Design review: a minibinder for a TetR/AcrR family regulator

The target is a TetR/AcrR family transcriptional regulator C-terminal ligand-binding domain-containing protein from Mycobacteriaceae.

Target sequence: MVLYAAVGELAAKNVGAFNLDGVAARAGVDVLTIKQLWANAPELFTAALLAFAKKYMPIPDTGTLRGDMLQFAKSYALCFNSPIGRRLLDTLIVKPEDWDVAGSREHFLAGRREALTGMVRRGIERGECSEDTDPVLLIDMLCSCLGTPLLFYDLPVTDEHCEYVVDLMLNGVRRR

Starting design, 72 residues: SLFEKFFKKLVKALEKRDVNDVALALMEIKDDVSDDEFKFAVKKSIDKAKADGKDKKSKEIIQSAEFVLKSN

Folding the sequences together gives this model.
Amino acid sequence: MVLYAAVGELAAKNVGAFNLDGVAARAGVDVLTIKQLWANAPELFTAALLAFAKKYMPIPDTGTLRGDMLQFAKSYALCFNSPIGRRLLDTLIVKPEDWDVAGSREHFLAGRREALTGMVRRGIERGECSEDTDPVLLIDMLCSCLGTPLLFYDLPVTDEHCEYVVDLMLNGVRRR
Amino acid sequence: SLFEKFFKKLVKALEKRDVNDVALALMEIKDDVSDDEFKFAVKKSIDKAKADGKDKKSKEIIQSAEFVLKSN
């Protein structure tokens, strides 16, 4: 309830306008109730984004690197092709002037990026790609290739696009 | 009931044609109620949006309902 209200505030307003009072109003609760659970706006911001990402873009563990990357790419596309997901993406790409919120955004993005490398590390361990594969760079390439149509060209990401990008990247890193 | 509480939020969001609040209400319903109740709420959202017309808000409400339906 409160975490979904926080997502609603991010989707309706810019990151700089995010505050506990606005979330309390949207959730229909006393702001003092929120302050008992989250000390400040940066903490609630981080909790809401982590919960949303865990639910709507979970990190797959399908048993293969291709399965993991493709399932993640399709969840990414499904989320960010949607109106609310696109507004969240737009909000997250802008670095806010407020230092506290900027630090929380950077921490969330860095932690998310690191968690996603788990898919690549498991693929390396299974021998599905070369041992010198850079897990961080592969995740950065995947997210950039999926994000570009949405952010720069206002185009949806299709299942075919997800498949092409994933297969192109994996052919570049497969063991020979 | 918990469903009745969340469904009231959904109905209010649909009456206001608030695209983001429709999505958020459906997300709360999906998390906390039976699959049958959730699918009923999705169908009501899509039917209401289609009855409202073919404008941008109606299309976005349908897209939002479909997103929540298809997600994990």

Nothing here has been assayed; all structures and effects on binding are model predictions.

Round 1. I'd call K9→L/E60→D/S71→A neutral for predicted binding. Binder position 9 has no lasting contact with either side chain. On the binder's helix 4, D60 still rests against target P83 and A71 against target Y56, so the shorter side chains seem sufficient. The starting design remains the baseline.

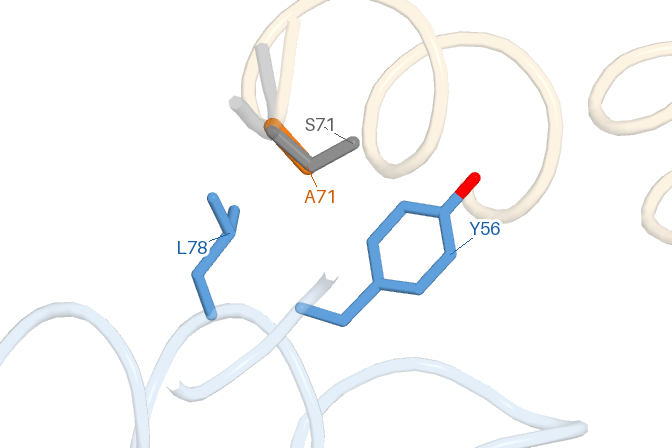
S71→A beside target Y56 and L78, with the old side chain gray, the new one orange and target residues blue. Dashes in these pictures mark polar contacts in a single prediction; the discussion ignores those that don't recur across predictions.

Round 2. Consider F67→Q/K70→S, which is predicted to worsen binding sharply. In the baseline, binder F67 lies against target Y56, L78, C79, S82 and I84, and K70 against L78. The variant cannot be placed reliably, plausibly because glutamine and serine offer this mostly nonpolar patch too little hydrophobic surface. Neither change is kept.

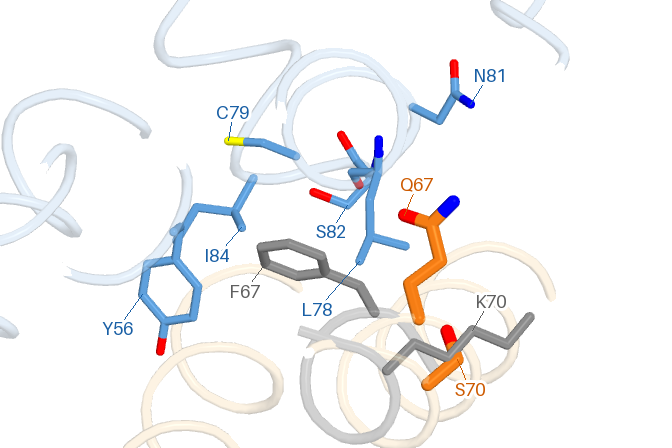
F67→Q/K70→S with target Y56, L78, C79, S82 and I84.

Round 3. The K5→N/A23→G/E60→Q mutation compromises predicted affinity. Binder Q60 keeps the contact with target P83, and position 5 gives up only a glancing touch on target M1. On the binder's helix 2, however, both G23 and the unchanged N20 lose target I84. I suspect the glycine, which removes a methyl group and tends to loosen helices. The baseline stands.

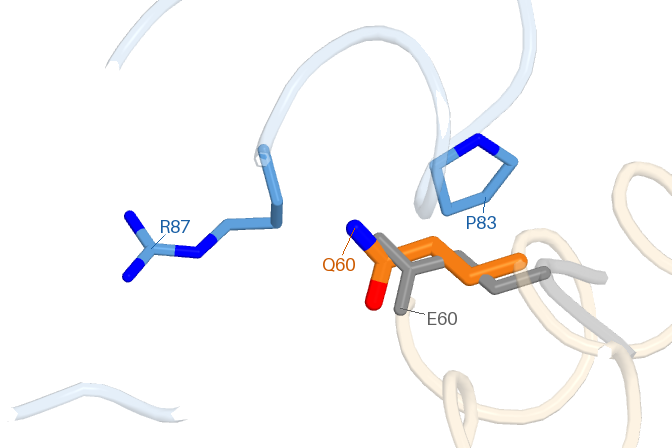
E60→Q near target P83 and R87.

Round 4. I'd call N20→F/E28→F a draw for predicted binding. Where binder N20 meets only target I84, F20 also covers A11, A12, P83 and R87, and F28 adds target M1 to its contact with Y4. Meanwhile binder M27 loses target F52. The extra coverage brings no net gain, and neither change is adopted.

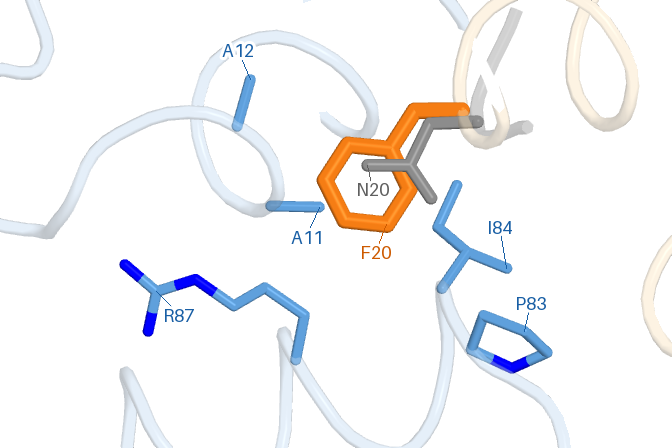
N20→F with target A11, A12, P83, I84 and R87.

Round 5. Consider D21→K/S64→T, which greatly weakens modelled binding. Binder D21 forms a salt bridge with target R26 in the baseline, while S64 only grazes target P83. Lysine would replace that attraction with repulsion, a likely explanation, although the variant's placement is too uncertain to inspect and T64 may contribute. Both are dropped.

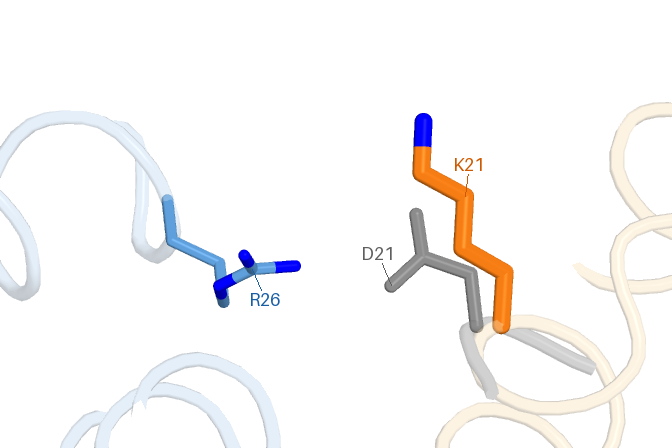
D21→K and target R26.

Round 6. The V19→L/E60→W mutation severely compromises predicted affinity. Binder V19 and E60 both touch target P83 in the baseline, and the model finds no dependable arrangement once they are enlarged. Crowding around the rigid proline is a reasonable guess, but either change could be responsible. The baseline is unchanged.

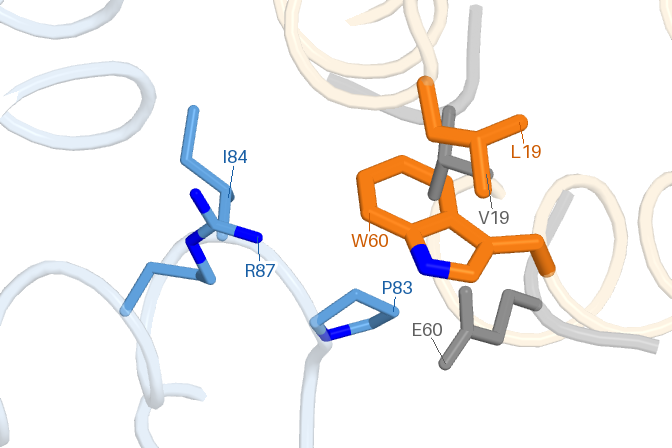
V19→L/E60→W near target P83, I84 and R87.

Round 7. I'd call E28→K/F67→W a loser for predicted binding. Binder W67 retains the phenylalanine's partners, reaches target F52 and hydrogen-bonds to the backbone of target L78. K28 keeps target Y4 and adds M1. These richer contacts do not explain the decline, and the pair is set aside.

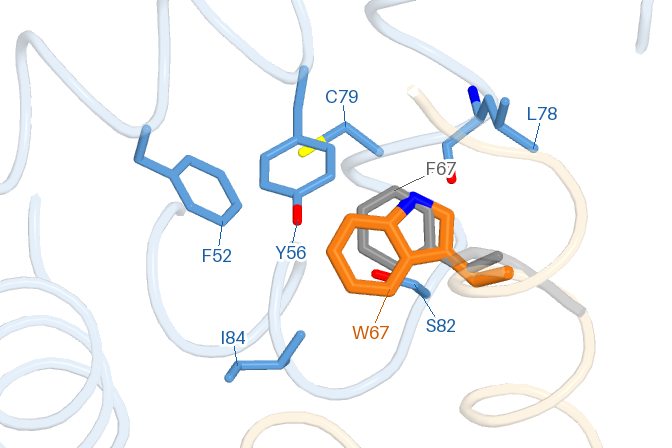
F67→W with target F52, Y56, L78, C79, S82 and I84.

Round 8. Consider E28→D/S71→R/N72→A, which is expected to worsen binding. Binder D28 trades contact with target Y4 for a hydrogen bond to the M1 backbone, and A72 loses light contact with target K55 and P58. R71 keeps target Y56, reaches L78 and hydrogen-bonds to S75. Yet binder F67 loses target I84, and binder K30 comes close to the similarly charged target K55. The long arginine may be shifting the fit. None is kept.

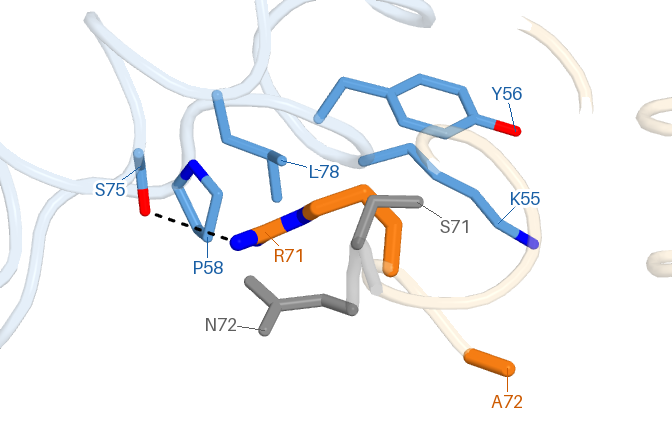
S71→R/N72→A with target K55, Y56, P58, S75 and L78.

Round 9. The E28→K/F67→I mutation cuts predicted affinity drastically and leaves no trustworthy model of the complex. Round 7 shares K28, so the deeper fall comes from isoleucine in place of tryptophan at binder position 67. The patch around target Y56 and L78 seems to need a broad, flat ring rather than just a hydrophobic group. The baseline keeps E28 and F67.

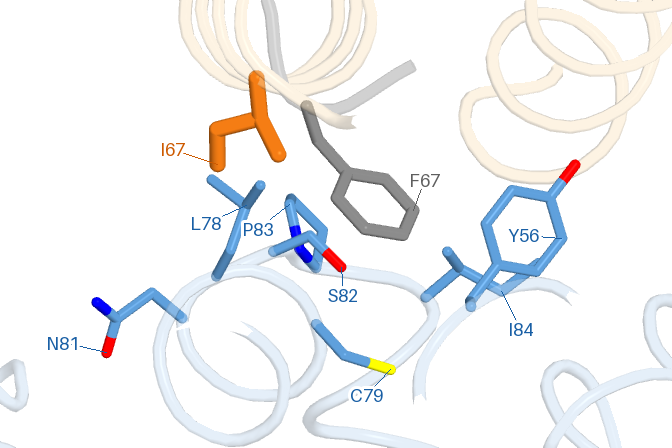
F67→I with target Y56, L78, C79, S82 and I84.

Round 10. I'd call N20→V/E28→L/N72→Y neutral for modelled binding. Binder V20 leaves target I84 for G8, A11 and R87, L28 touches target M1 as well as Y4, and Y72 settles against target K55 and Y56. Binder E60 gains a salt bridge to target R87, but M27 again loses target F52. Gains and losses may cancel, and the baseline stays.

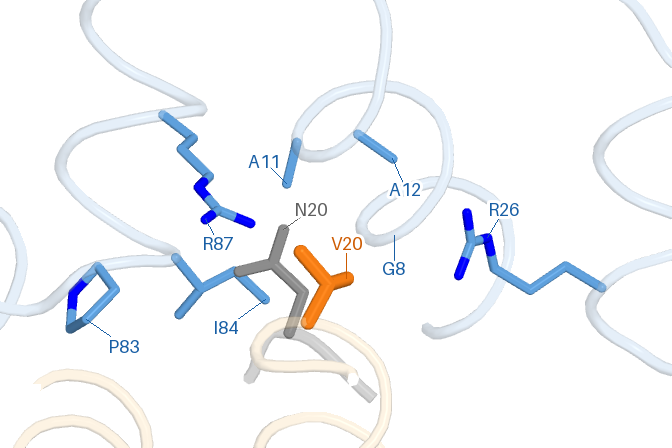
N20→V near target G8, A11, I84 and R87.

Round 11. Consider N20→D/S71→A, which is predicted to improve binding. Binder D20 keeps target I84, and its new negative charge forms a salt bridge with target R87. A71 holds target Y56 as serine does, although binder A23 and F67 lose I84. Since A71 also appears in the neutral round 1, the salt bridge is the likelier cause, though not an isolated one. This design becomes the baseline.

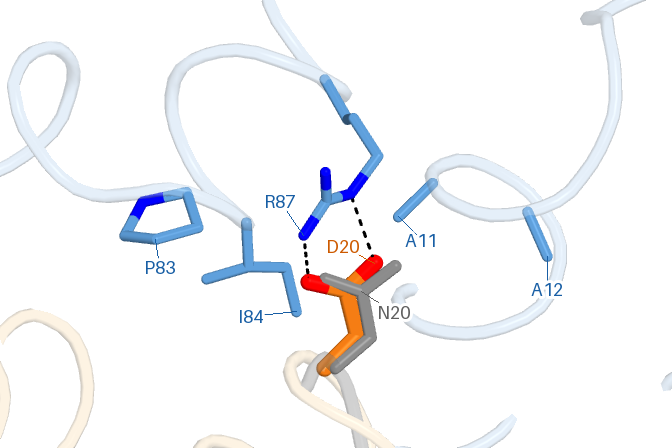
N20→D near target I84 and R87.

Round 12. The K9→N/M27→G mutation lowers predicted affinity. Binder position 9 brushes target M1 before and after. M27, however, lies against the target aromatics Y4, F52 and Y56, whereas G27 offers only a backbone hydrogen bond to Y4, and binder D31 stops leaning on that ring. Removing the flexible, nonpolar methionine probably leaves a gap. Both changes are discarded.

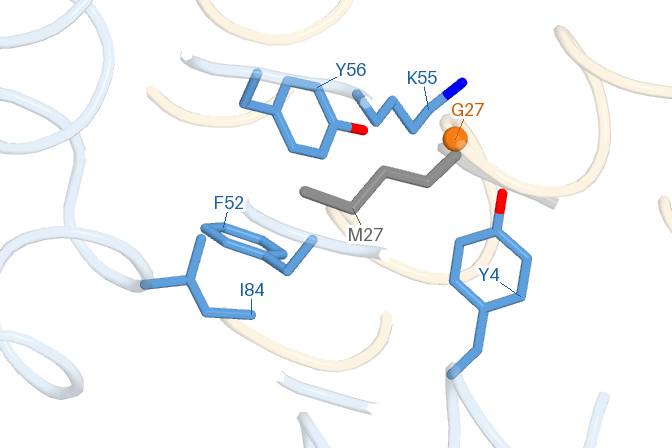
M27→G with target Y4, F52 and Y56.

Round 13. I'd call K9→M/E28→F/K70→E a heavy loser for predicted binding. Binder M9 loses a faint contact with target M1. F28 still touches target M1 and Y4 but cannot make glutamate's hydrogen bond to the M1 backbone, and E70 still meets target L78. The contacts hardly account for so large a drop. F28 is tolerated in round 4, which casts some suspicion on the charge reversal at 70. The round 11 baseline stands.

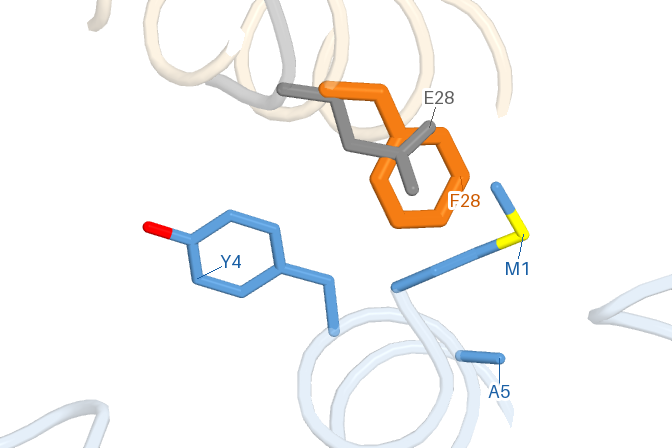
E28→F with target M1, Y4 and A5.

Round 14. Consider D20→F/L24→I, which strengthens modelled binding. Binder F20 gives up the salt bridge but stays against target I84 and R87 and spreads over A11, A12 and P83, a largely nonpolar surface suited to a ring. I24 adds target G8 to leucine's Y4, V7 and I84, and binder A23 and F67 regain I84. F20 is also part of the neutral round 4, so its value may depend on the accompanying residues. Both changes enter the baseline.

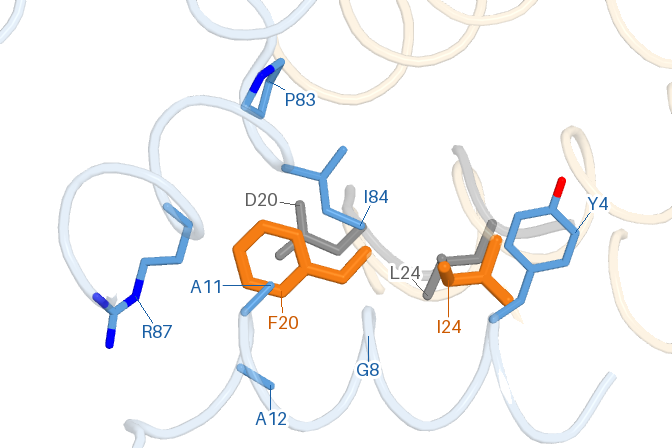
D20→F/L24→I with target Y4, G8, A11, A12, I84 and R87.

Round 15. The E28→D/F40→K/S64→D mutation boosts predicted affinity. Binder D28 keeps target Y4 and hydrogen-bonds to the M1 backbone, while position 40, on helix 3, has no lasting target contact either way. Where S64 only skims target P83, D64 sits against P83 and I84 and hydrogen-bonds to the I84 backbone. Binder K9 gains a hydrogen bond to the target A27 backbone, and I24 shifts from target G8 and I84 toward R26. D64 is an appealing explanation, especially as D28 also appears in the weaker round 8, but no variant separates the changes. All are kept.

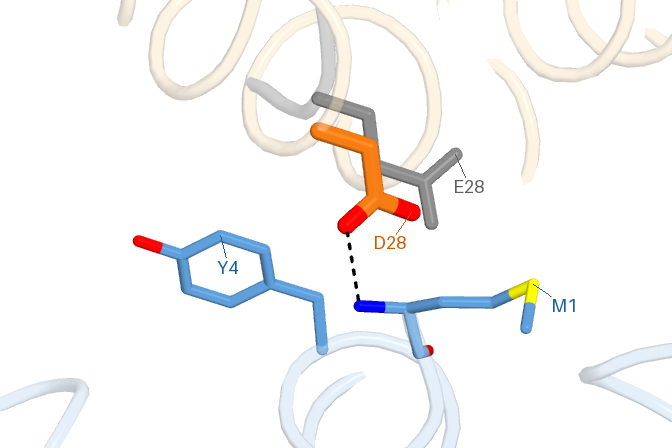
E28→D beside target M1 and Y4.

The round 15 design is the best overall, with a confidently modelled interface and far better predicted binding than the start. It carries N20→F/L24→I/E28→D/F40→K/S64→D/S71→A.

Final design: SLFEKFFKKLVKALEKRDVFDVAIALMDIKDDVSDDEFKKAVKKSIDKAKADGKDKKSKEIIQDAEFVLKAN

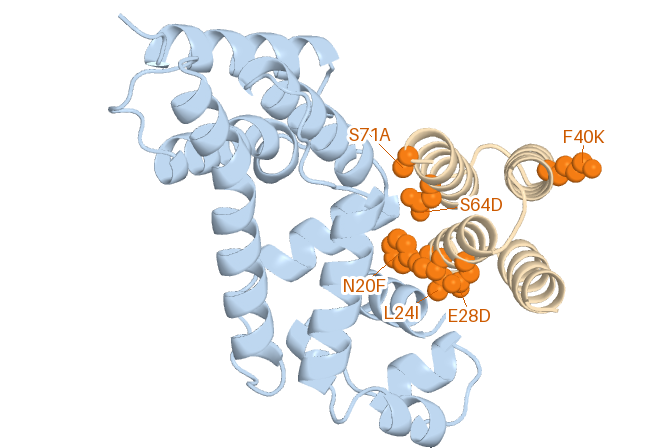
The final complex, with the target pale blue, the binder pale orange and side chains that differ from the start as orange spheres.

For this target, the predictions favor a nonpolar core presented by binder helices 2 and 4. Position 67 wants an aromatic ring, preferably phenylalanine, against target Y56, L78, C79 and I84. Methionine at 27 suits target Y4, F52 and Y56. Phenylalanine at 20, covering target A11, A12, I84 and R87, does well together with isoleucine at 24 against Y4; aspartate at 20 is an alternative that pairs with R87. Alanine is enough at 23 and 71.

Around that core, the favored design uses acidic side chains: D21 for target R26, D31 for target K55 and Y4, and D28 and D64 for the target backbone at M1 and I84. Lysine at 70, beside target L78, is worth retaining.

The predictions argue against glycine at 23 or 27, a nonaromatic residue at 67, charge reversal at 21 or 70, arginine at 71, and enlarging 19 and 60 together beside target P83. Most of these warnings rest on combined changes and are therefore tentative. Extra contacts alone are a poor guide, since several variants gain them with no improvement in predicted binding.